The target is a tautomerase family protein from Ramlibacter.

Target sequence: MPYVRIELPPVVSKEAAHRIGDAVHEAMVETIAVPPDDKFQLITQHPAGAIVCTPEYLGVKHTERALFIQIFLAPGRTLQQKRALYAMVARDVARAADVSPSDVLISLVETLRENWSFGDGIAHYTL

Starting antibody Fv, numbered sequentially along each chain: VH: QVQLVQSGAEVKKPGSSVKVSCKASGGTISGRHVSWVRQAPGQGLEWMGWILPIGSSTNYAQKFQGRVIITADESSNTAYMELNSLKSEDTAVYYCAKTTKILLPDGRYDYPRALAIWGQGTMVTVSS VL: DIVLTQTPLSLPVSLGDQASISCRSSQSLLDSNGNSYLHWYLQKPGQSPKLLIYKASNRFSGVPDRFSGSGSGTDFTLKISRVEAEDLGVYFCSQVQYNHPYTFGAGTKLELK

Structure prediction before any mutation:
């Protein structure tokens, strides 16, 4: 369960981007039992206008500081674990990015174990 | 440095309940697992369960499932362990213990999930 | 549950002796990165346990270099190169494997002959 995409607005500095990556990884280690050395991240800082987020959704207000985090994981984590992940990511990323927790948007993409290859064209999770 | 201070010793009758507190100082409990571990007199260590206070995620050892309730109050920086339907064999010292992260020389963190910080222990005596 | 078997259960020593304590796991503790999440604790009489070694071989902060840990997968060893009086007590191995409950070995009592 190893793959994260972090999509940052232009207001987030390169230094903060590093801290955000660390915050997401720590949350995954603590809340969903990711092994500490299982760190796989793409961190992208986008130009102005490239991130489009509705100003309000389900009672949550968003600003131009909104950022998006996708976490790709194998199935098997519980709802309780996922709720803890969302809470810890939102708190710690908001602190690292100097944004409101309301501007931290998270999506999990559960993918069957057979749908992973970590190099060499091998389906590593089927071995 | 985080310190864990537990509530005082208790004497209980069979069939009653006990609730032990574990207050942290010098750091927050919110982002780390807090475990409860007990030790009967002259015996080894027995893990009871943990809580991750952020999100209130818990995991209990099967032996204690249905009798133990582990909670946390982030505002008071305190974890609690409640053990119900006490029996004489529940006489033990009850410890809270917390994991930590380790700063490596290259500036990265390691997360061994080792119980690095322990409370002083709380003796619970169940008199028959 | 992962069972940890410690040997010996009692280890009589003289001060200055070398001591060796074994911990065997019922299943491999290796993760996908080659780490084994096996830890060692010392409990001195009347005290809380204290962390000595984490991840099989890493000394925790403040732990003297006479303590060393080794092993991987299923077989682990704690060694004390020269036993001092402050080292007497009960040694526990412990594991925290992904999706398994924490477990402890039964303990090894290091005591004077």

Every structure and binding effect described here is a computed prediction, not a measurement.

The first variant pairs VH Arg113→Leu with VH Ala116→Leu, both in CDR-H3. Arg113 hydrogen-bonds to the backbone of target Val29 and Val34, while Ala116 has no steady contact. Do these swaps improve binding, or are they a liability?

Result: They are a predicted liability, and the starting design remains the running best. The model cannot place this variant with confidence, so its contacts offer no explanation and neither swap can be singled out.

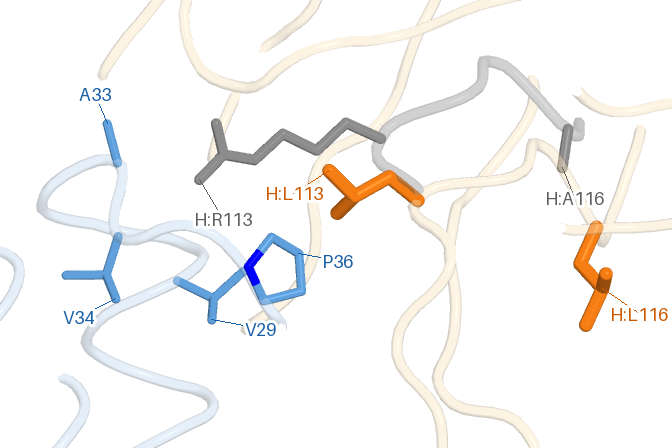
VH Arg113→Leu and VH Ala116→Leu near target Val29, Val34 and Pro36, with old side chains gray, new ones orange and target residues blue. In every panel, a dashed line is a polar contact in that particular model; the discussion ignores those that don't recur across predictions.

VH Ser57, in CDR-H2, rests against target Gln80, and VL Pro101, in CDR-L3, has no steady contact. Would you estimate that VH Ser57→Leu with VL Pro101→Ile strengthens, weakens or preserves binding?

Result: Strengthens, by this prediction, and both swaps carry forward. Leu57 reaches target Thr31, Gln80, Gln81 and Ala84, while Ile101 stays off the target. The larger leucine plausibly fills space between helices, though this pair alone cannot assign credit.

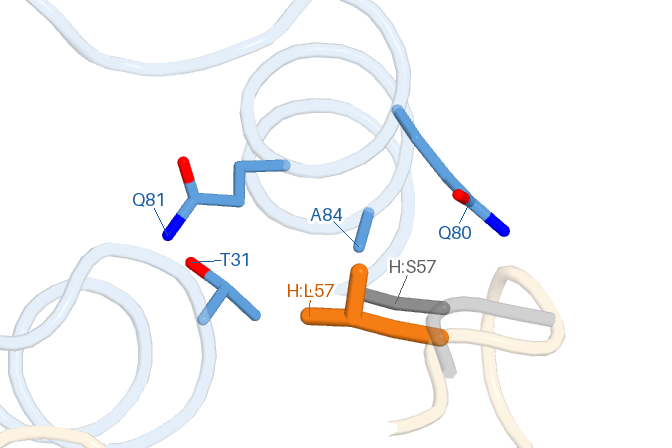
VH Ser57→Leu with target Thr31, Gln80, Gln81 and Ala84.

In CDR-L1, VL Asn33 lies against target Asp37 and hydrogen-bonds to Asp38. Is the VL Asn33→Tyr variant a stronger or weaker binder than the running best?

Result: Stronger, as modelled, and it becomes the running best. Tyr33 covers both aspartates, keeps a hydrogen bond to Asp38 and adds one to the backbone of Asp37. Tyrosine probably suits this acidic loop because it offers a broad ring and a hydrogen-bond donor together. VH Asp110 also no longer sits close to the like charge of target Asp37.

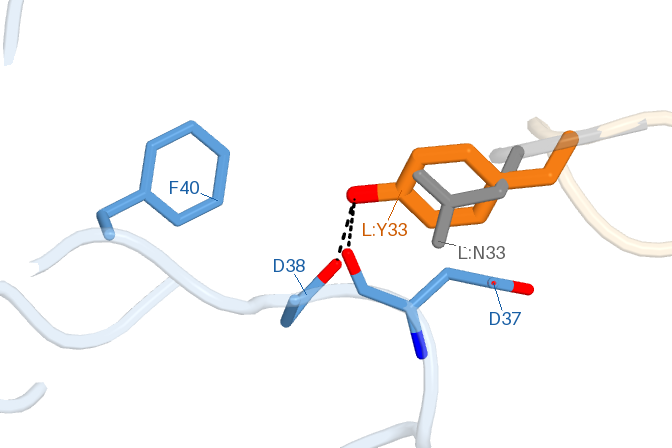
VL Asn33→Tyr with target Asp37, Asp38 and Phe40.

VH Leu57 now touches target Thr31, Gln80, Gln81 and Ala84. Does VH Leu57→Ser undermine what the running best already does well?

Result: Yes, it undermines predicted binding, so leucine stays. Serine reaches only Gln80, and VH Leu52 loses contact with target Glu30. Because VL Ile101 is still present, this reversal isolates the value of Leu57, which most likely comes from its wider packing.

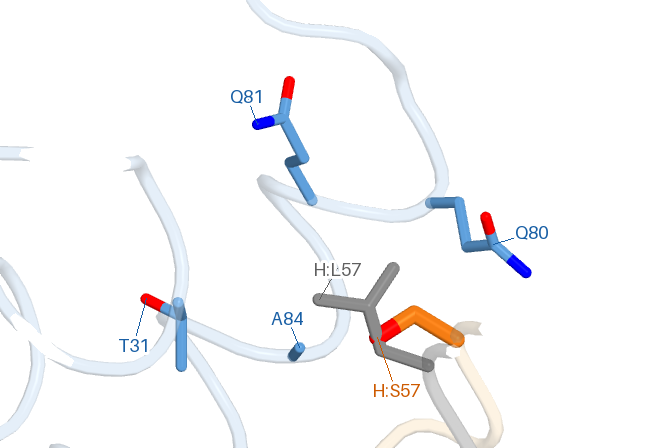
VH Leu57→Ser with target Thr31, Gln80, Gln81 and Ala84.

VH Gly31, in CDR-H1, grazes target Glu30, Met88 and Arg91. VH Ile54, in CDR-H2, sits on the helix bearing target Ala87, Met88 and Arg91. Is VH Gly31→Phe with VH Ile54→Tyr likely to strengthen binding?

Result: No, the pair is predicted to weaken it and is dropped. Phe31 leans on Arg91, and Tyr54 keeps Met88 and Arg91 but loses Ala87. Two aromatic rings may be too bulky here, although either swap could be responsible.

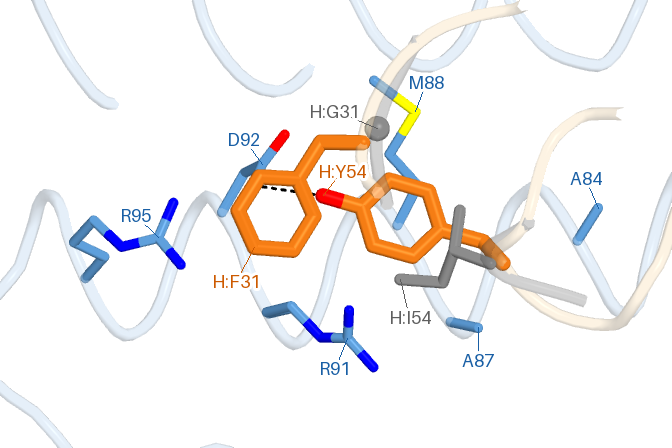
VH Ile54→Tyr and VH Gly31→Phe with target Ala87, Met88 and Arg91.

VH Tyr111, in CDR-H3, lies across target Glu26, Val29 and Pro36. VL Tyr33 covers and hydrogen-bonds to target Asp37 and Asp38. What does VH Tyr111→Pro with VL Tyr33→Trp do to the strength of the complex?

Result: It weakens the modelled complex greatly, and both tyrosines stay. Pro111 touches only Pro36, while Trp33 still covers the aspartates but bonds to neither. Lost packing, lost hydrogen bonds and proline's constraint on the loop could all contribute.

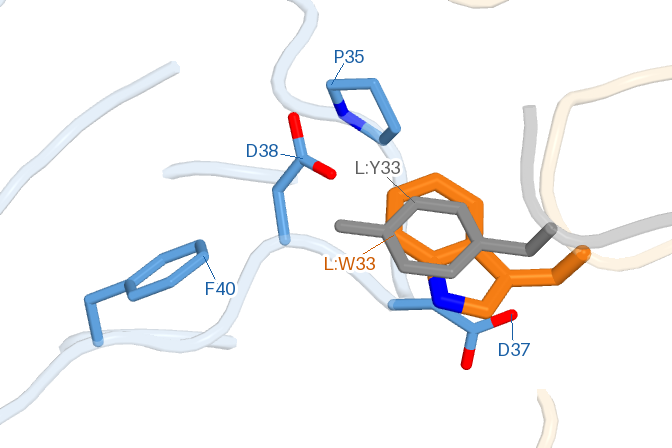
VL Tyr33→Trp with target Pro35, Asp37, Asp38 and Phe40.

In CDR-H1, VH His33 presses against target Glu30 and hydrogen-bonds to its backbone. Does VH His33→Arg improve binding, or is it a liability?

Result: Neither; it is predicted to be neutral, and histidine stays. Arg33 keeps the backbone bond and forms a salt bridge with Glu30, but the packing there goes, as does that of VH Arg32 on target Glu26. The gain and losses may cancel.

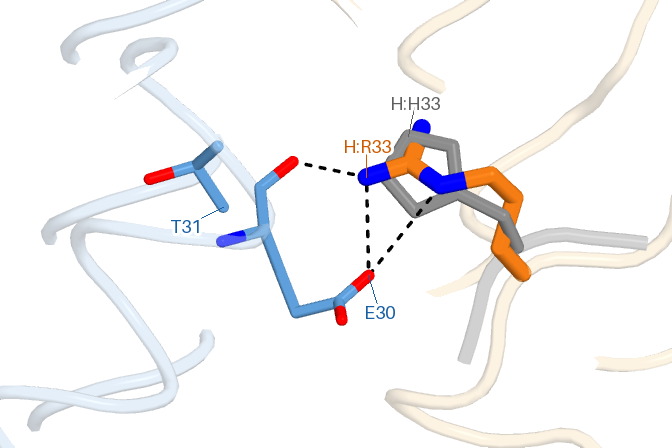
VH His33→Arg with target Glu30 and Thr31.

Consider again VH Tyr111, which spans target Glu26, Val29 and Pro36. What is your best estimate: does VH Tyr111→Glu strengthen, weaken or preserve binding?

Result: Weakens, by this computed estimate, so the swap is discarded. Glu111 still meets Pro36 but puts a negative charge near target Glu26 and Glu30, and VL Tyr37 loses its contact with Pro36. Repulsion probably adds to the cost of removing the ring, which the proline variant also lacks.

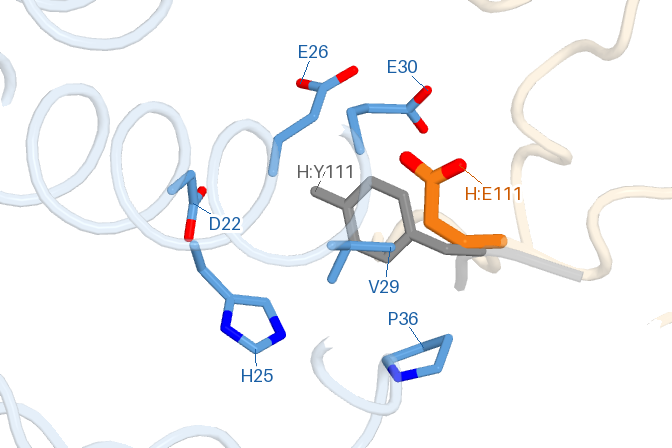
VH Tyr111→Glu with target Glu26, Val29, Glu30 and Pro36.

VL Tyr98, in CDR-L3, rests on target Pro35. Is the VL Tyr98→Leu variant a stronger or weaker binder than the running best?

Result: Neither; it is predicted to be about on par, and tyrosine stays. Leu98 also rests on Pro35, suggesting that this contact needs no ring. A few contacts elsewhere disappear, including VL Tyr37 on target Pro36, without evident cost.

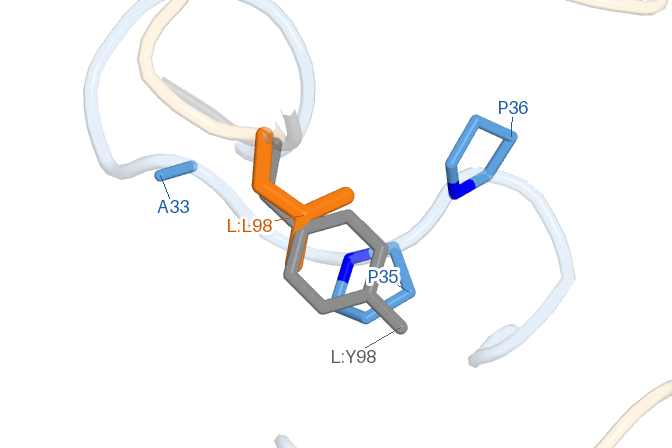
VL Tyr98→Leu with target Ala33, Pro35 and Pro36.

In CDR-L1, VL Tyr37 sits against target Pro36. Does VL Tyr37→Met undermine what the running best already does well?

Result: Yes, the prediction says it does, and the swap is left behind. Met37 only brushes Pro36, and VL His100 loses its hydrogen bond to the backbone of target Val29. Both contacts also fade in the neutral Leu98 variant, so they cannot fully explain the drop. The rigid ring may also help shape the binding surface.

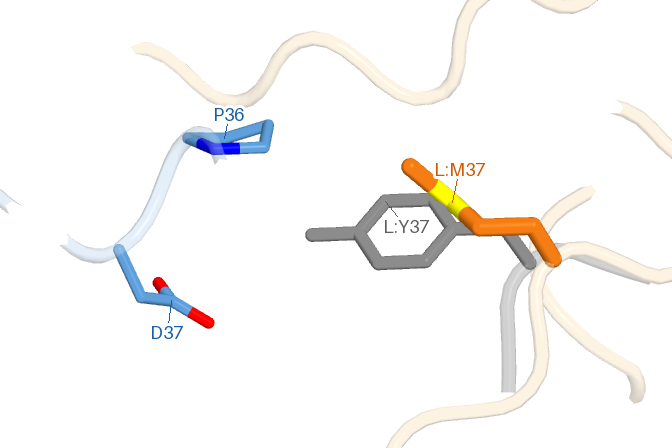
VL Tyr37→Met with target Pro36 and Asp37.

VH Ile54 contacts target Ala87, Met88 and Arg91, and VL Tyr98 contacts target Pro35. Is VH Ile54→Thr with VL Tyr98→Lys likely to strengthen binding?

Result: No, the pair is predicted to be neutral, and neither swap is kept. Thr54, branched like isoleucine, retains the same neighbors and adds a hydrogen bond to Arg91. Lys98 leaves Pro35 and just skims target Ala33. Both positions may be tolerant, or a gain at one may mask a loss at the other.

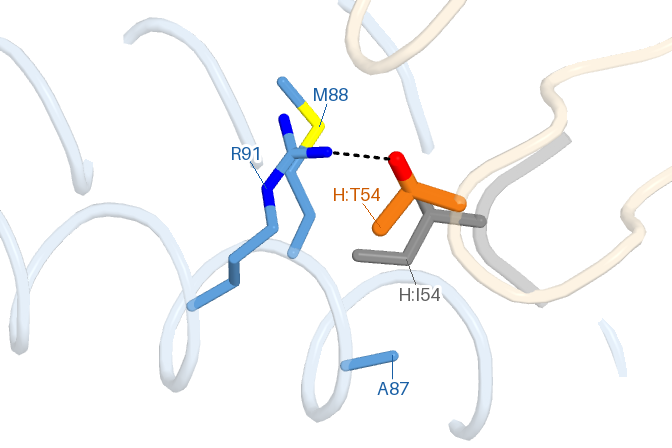
VH Ile54→Thr with target Ala87, Met88 and Arg91.

VH Leu52, in CDR-H2, nestles against target Glu30 and Thr31. What does VH Leu52→Ile do to the strength of the complex?

Result: Nothing notable in the model, so leucine stays. Ile52 holds Thr31 but not Glu30, while the backbone of VH His33 gains a hydrogen bond to Glu30. A similarly sized hydrophobic side chain seems to serve about as well.

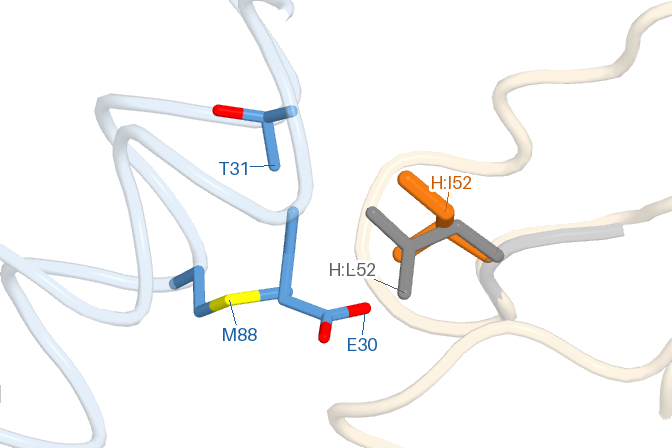
VH Leu52→Ile with target Glu30, Thr31 and Met88.

In CDR-L3, VL His100 hydrogen-bonds to the backbone of target Val29 and touches Glu30. Does VL His100→Tyr improve binding, or is it a liability?

Result: Neither; its computed effect is neutral, and histidine stays. Tyr100 still touches Glu30 and now hydrogen-bonds to it instead of Val29, apparently an even trade between polar rings.

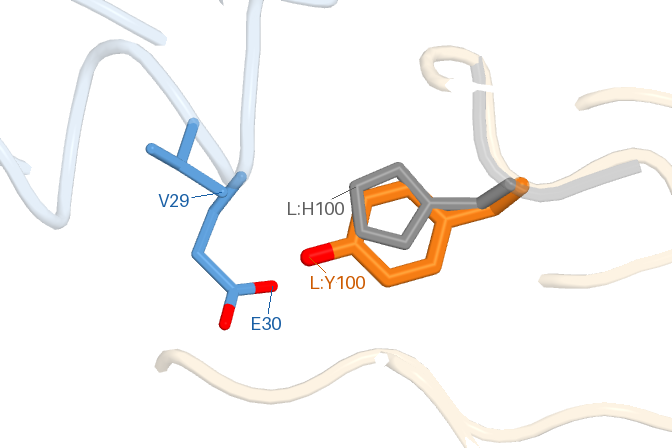
VL His100→Tyr with target Val29 and Glu30.

VH Gly31 lightly touches target Glu30, Met88 and Arg91, and VH Arg113 now lies against target Pro36. Would you estimate that VH Gly31→Asp with VH Arg113→Leu strengthens, weakens or preserves binding?

Result: Strengthens, by this prediction, and both swaps are kept. Asp31 only grazes Met88 and Arg91, and Leu113 maintains the Pro36 contact. The backbones of VH Ser30 and VH His33 gain hydrogen bonds to target Arg91 and Glu30 respectively, while VH Arg32 gives up its salt bridge with target Glu26 and settles on Glu30. A repositioned CDR-H1 may be the reason, but neither swap is isolated. Leu113 also appears in the weaker first variant, so its effect may depend on its partner swap or on Arg113 having already lost its bonds to the target backbone.

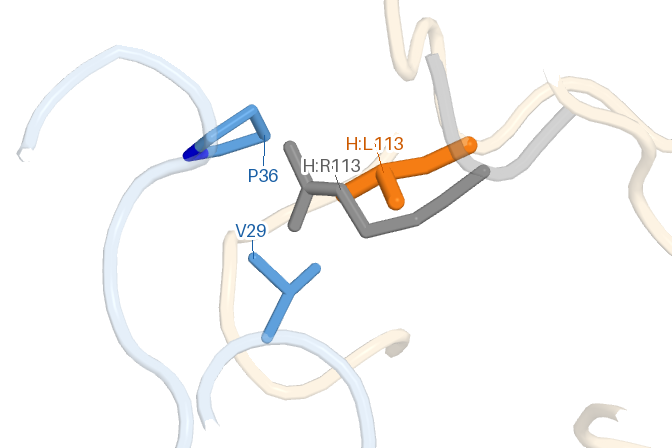
VH Arg113→Leu with target Val29 and Pro36.

This variant is the best overall, with a confidently modelled interface and far stronger predicted binding than the start. It carries VH Gly31→Asp, Ser57→Leu and Arg113→Leu, plus VL Asn33→Tyr and Pro101→Ile.

Final design: VH: QVQLVQSGAEVKKPGSSVKVSCKASGGTISDRHVSWVRQAPGQGLEWMGWILPIGSLTNYAQKFQGRVIITADESSNTAYMELNSLKSEDTAVYYCAKTTKILLPDGRYDYPLALAIWGQGTMVTVSS VL: DIVLTQTPLSLPVSLGDQASISCRSSQSLLDSYGNSYLHWYLQKPGQSPKLLIYKASNRFSGVPDRFSGSGSGTDFTLKISRVEAEDLGVYFCSQVQYNHIYTFGAGTKLELK

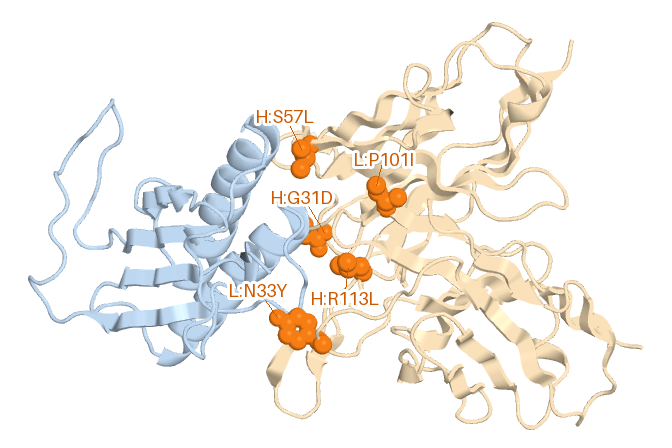
The final complex, with the target pale blue, the binder pale orange and side chains that differ from the start as orange spheres.

The predictions favor compact, mostly hydrophobic side chains against the target's helical surface at Thr31, Gln80 to Ala84, and Ala87 to Arg91. That means leucine rather than serine at VH 57, leucine or isoleucine at VH 52, and isoleucine or perhaps threonine at VH 54. Along the target's Pro36 to Asp38 loop they favor tyrosines: VL Tyr33 to cover and bond to the aspartates, and VL Tyr37 and VH Tyr111 against Pro36.

The acidic target helix is met by hydrogen-bond donors and positive charge, with VH Lys101 and Tyr111 at Glu26 and VH His33 at Glu30, though an added salt bridge to Glu30 brings no predicted gain. VL 98 and VL 100 appear more forgiving. The predictions argue against negative charge at VH 111 and methionine at VL 37. They also disfavor, as pairs, aromatics at VH 31 and 54, leucines at VH 113 and 116, and above all VH Pro111 with VL Trp33.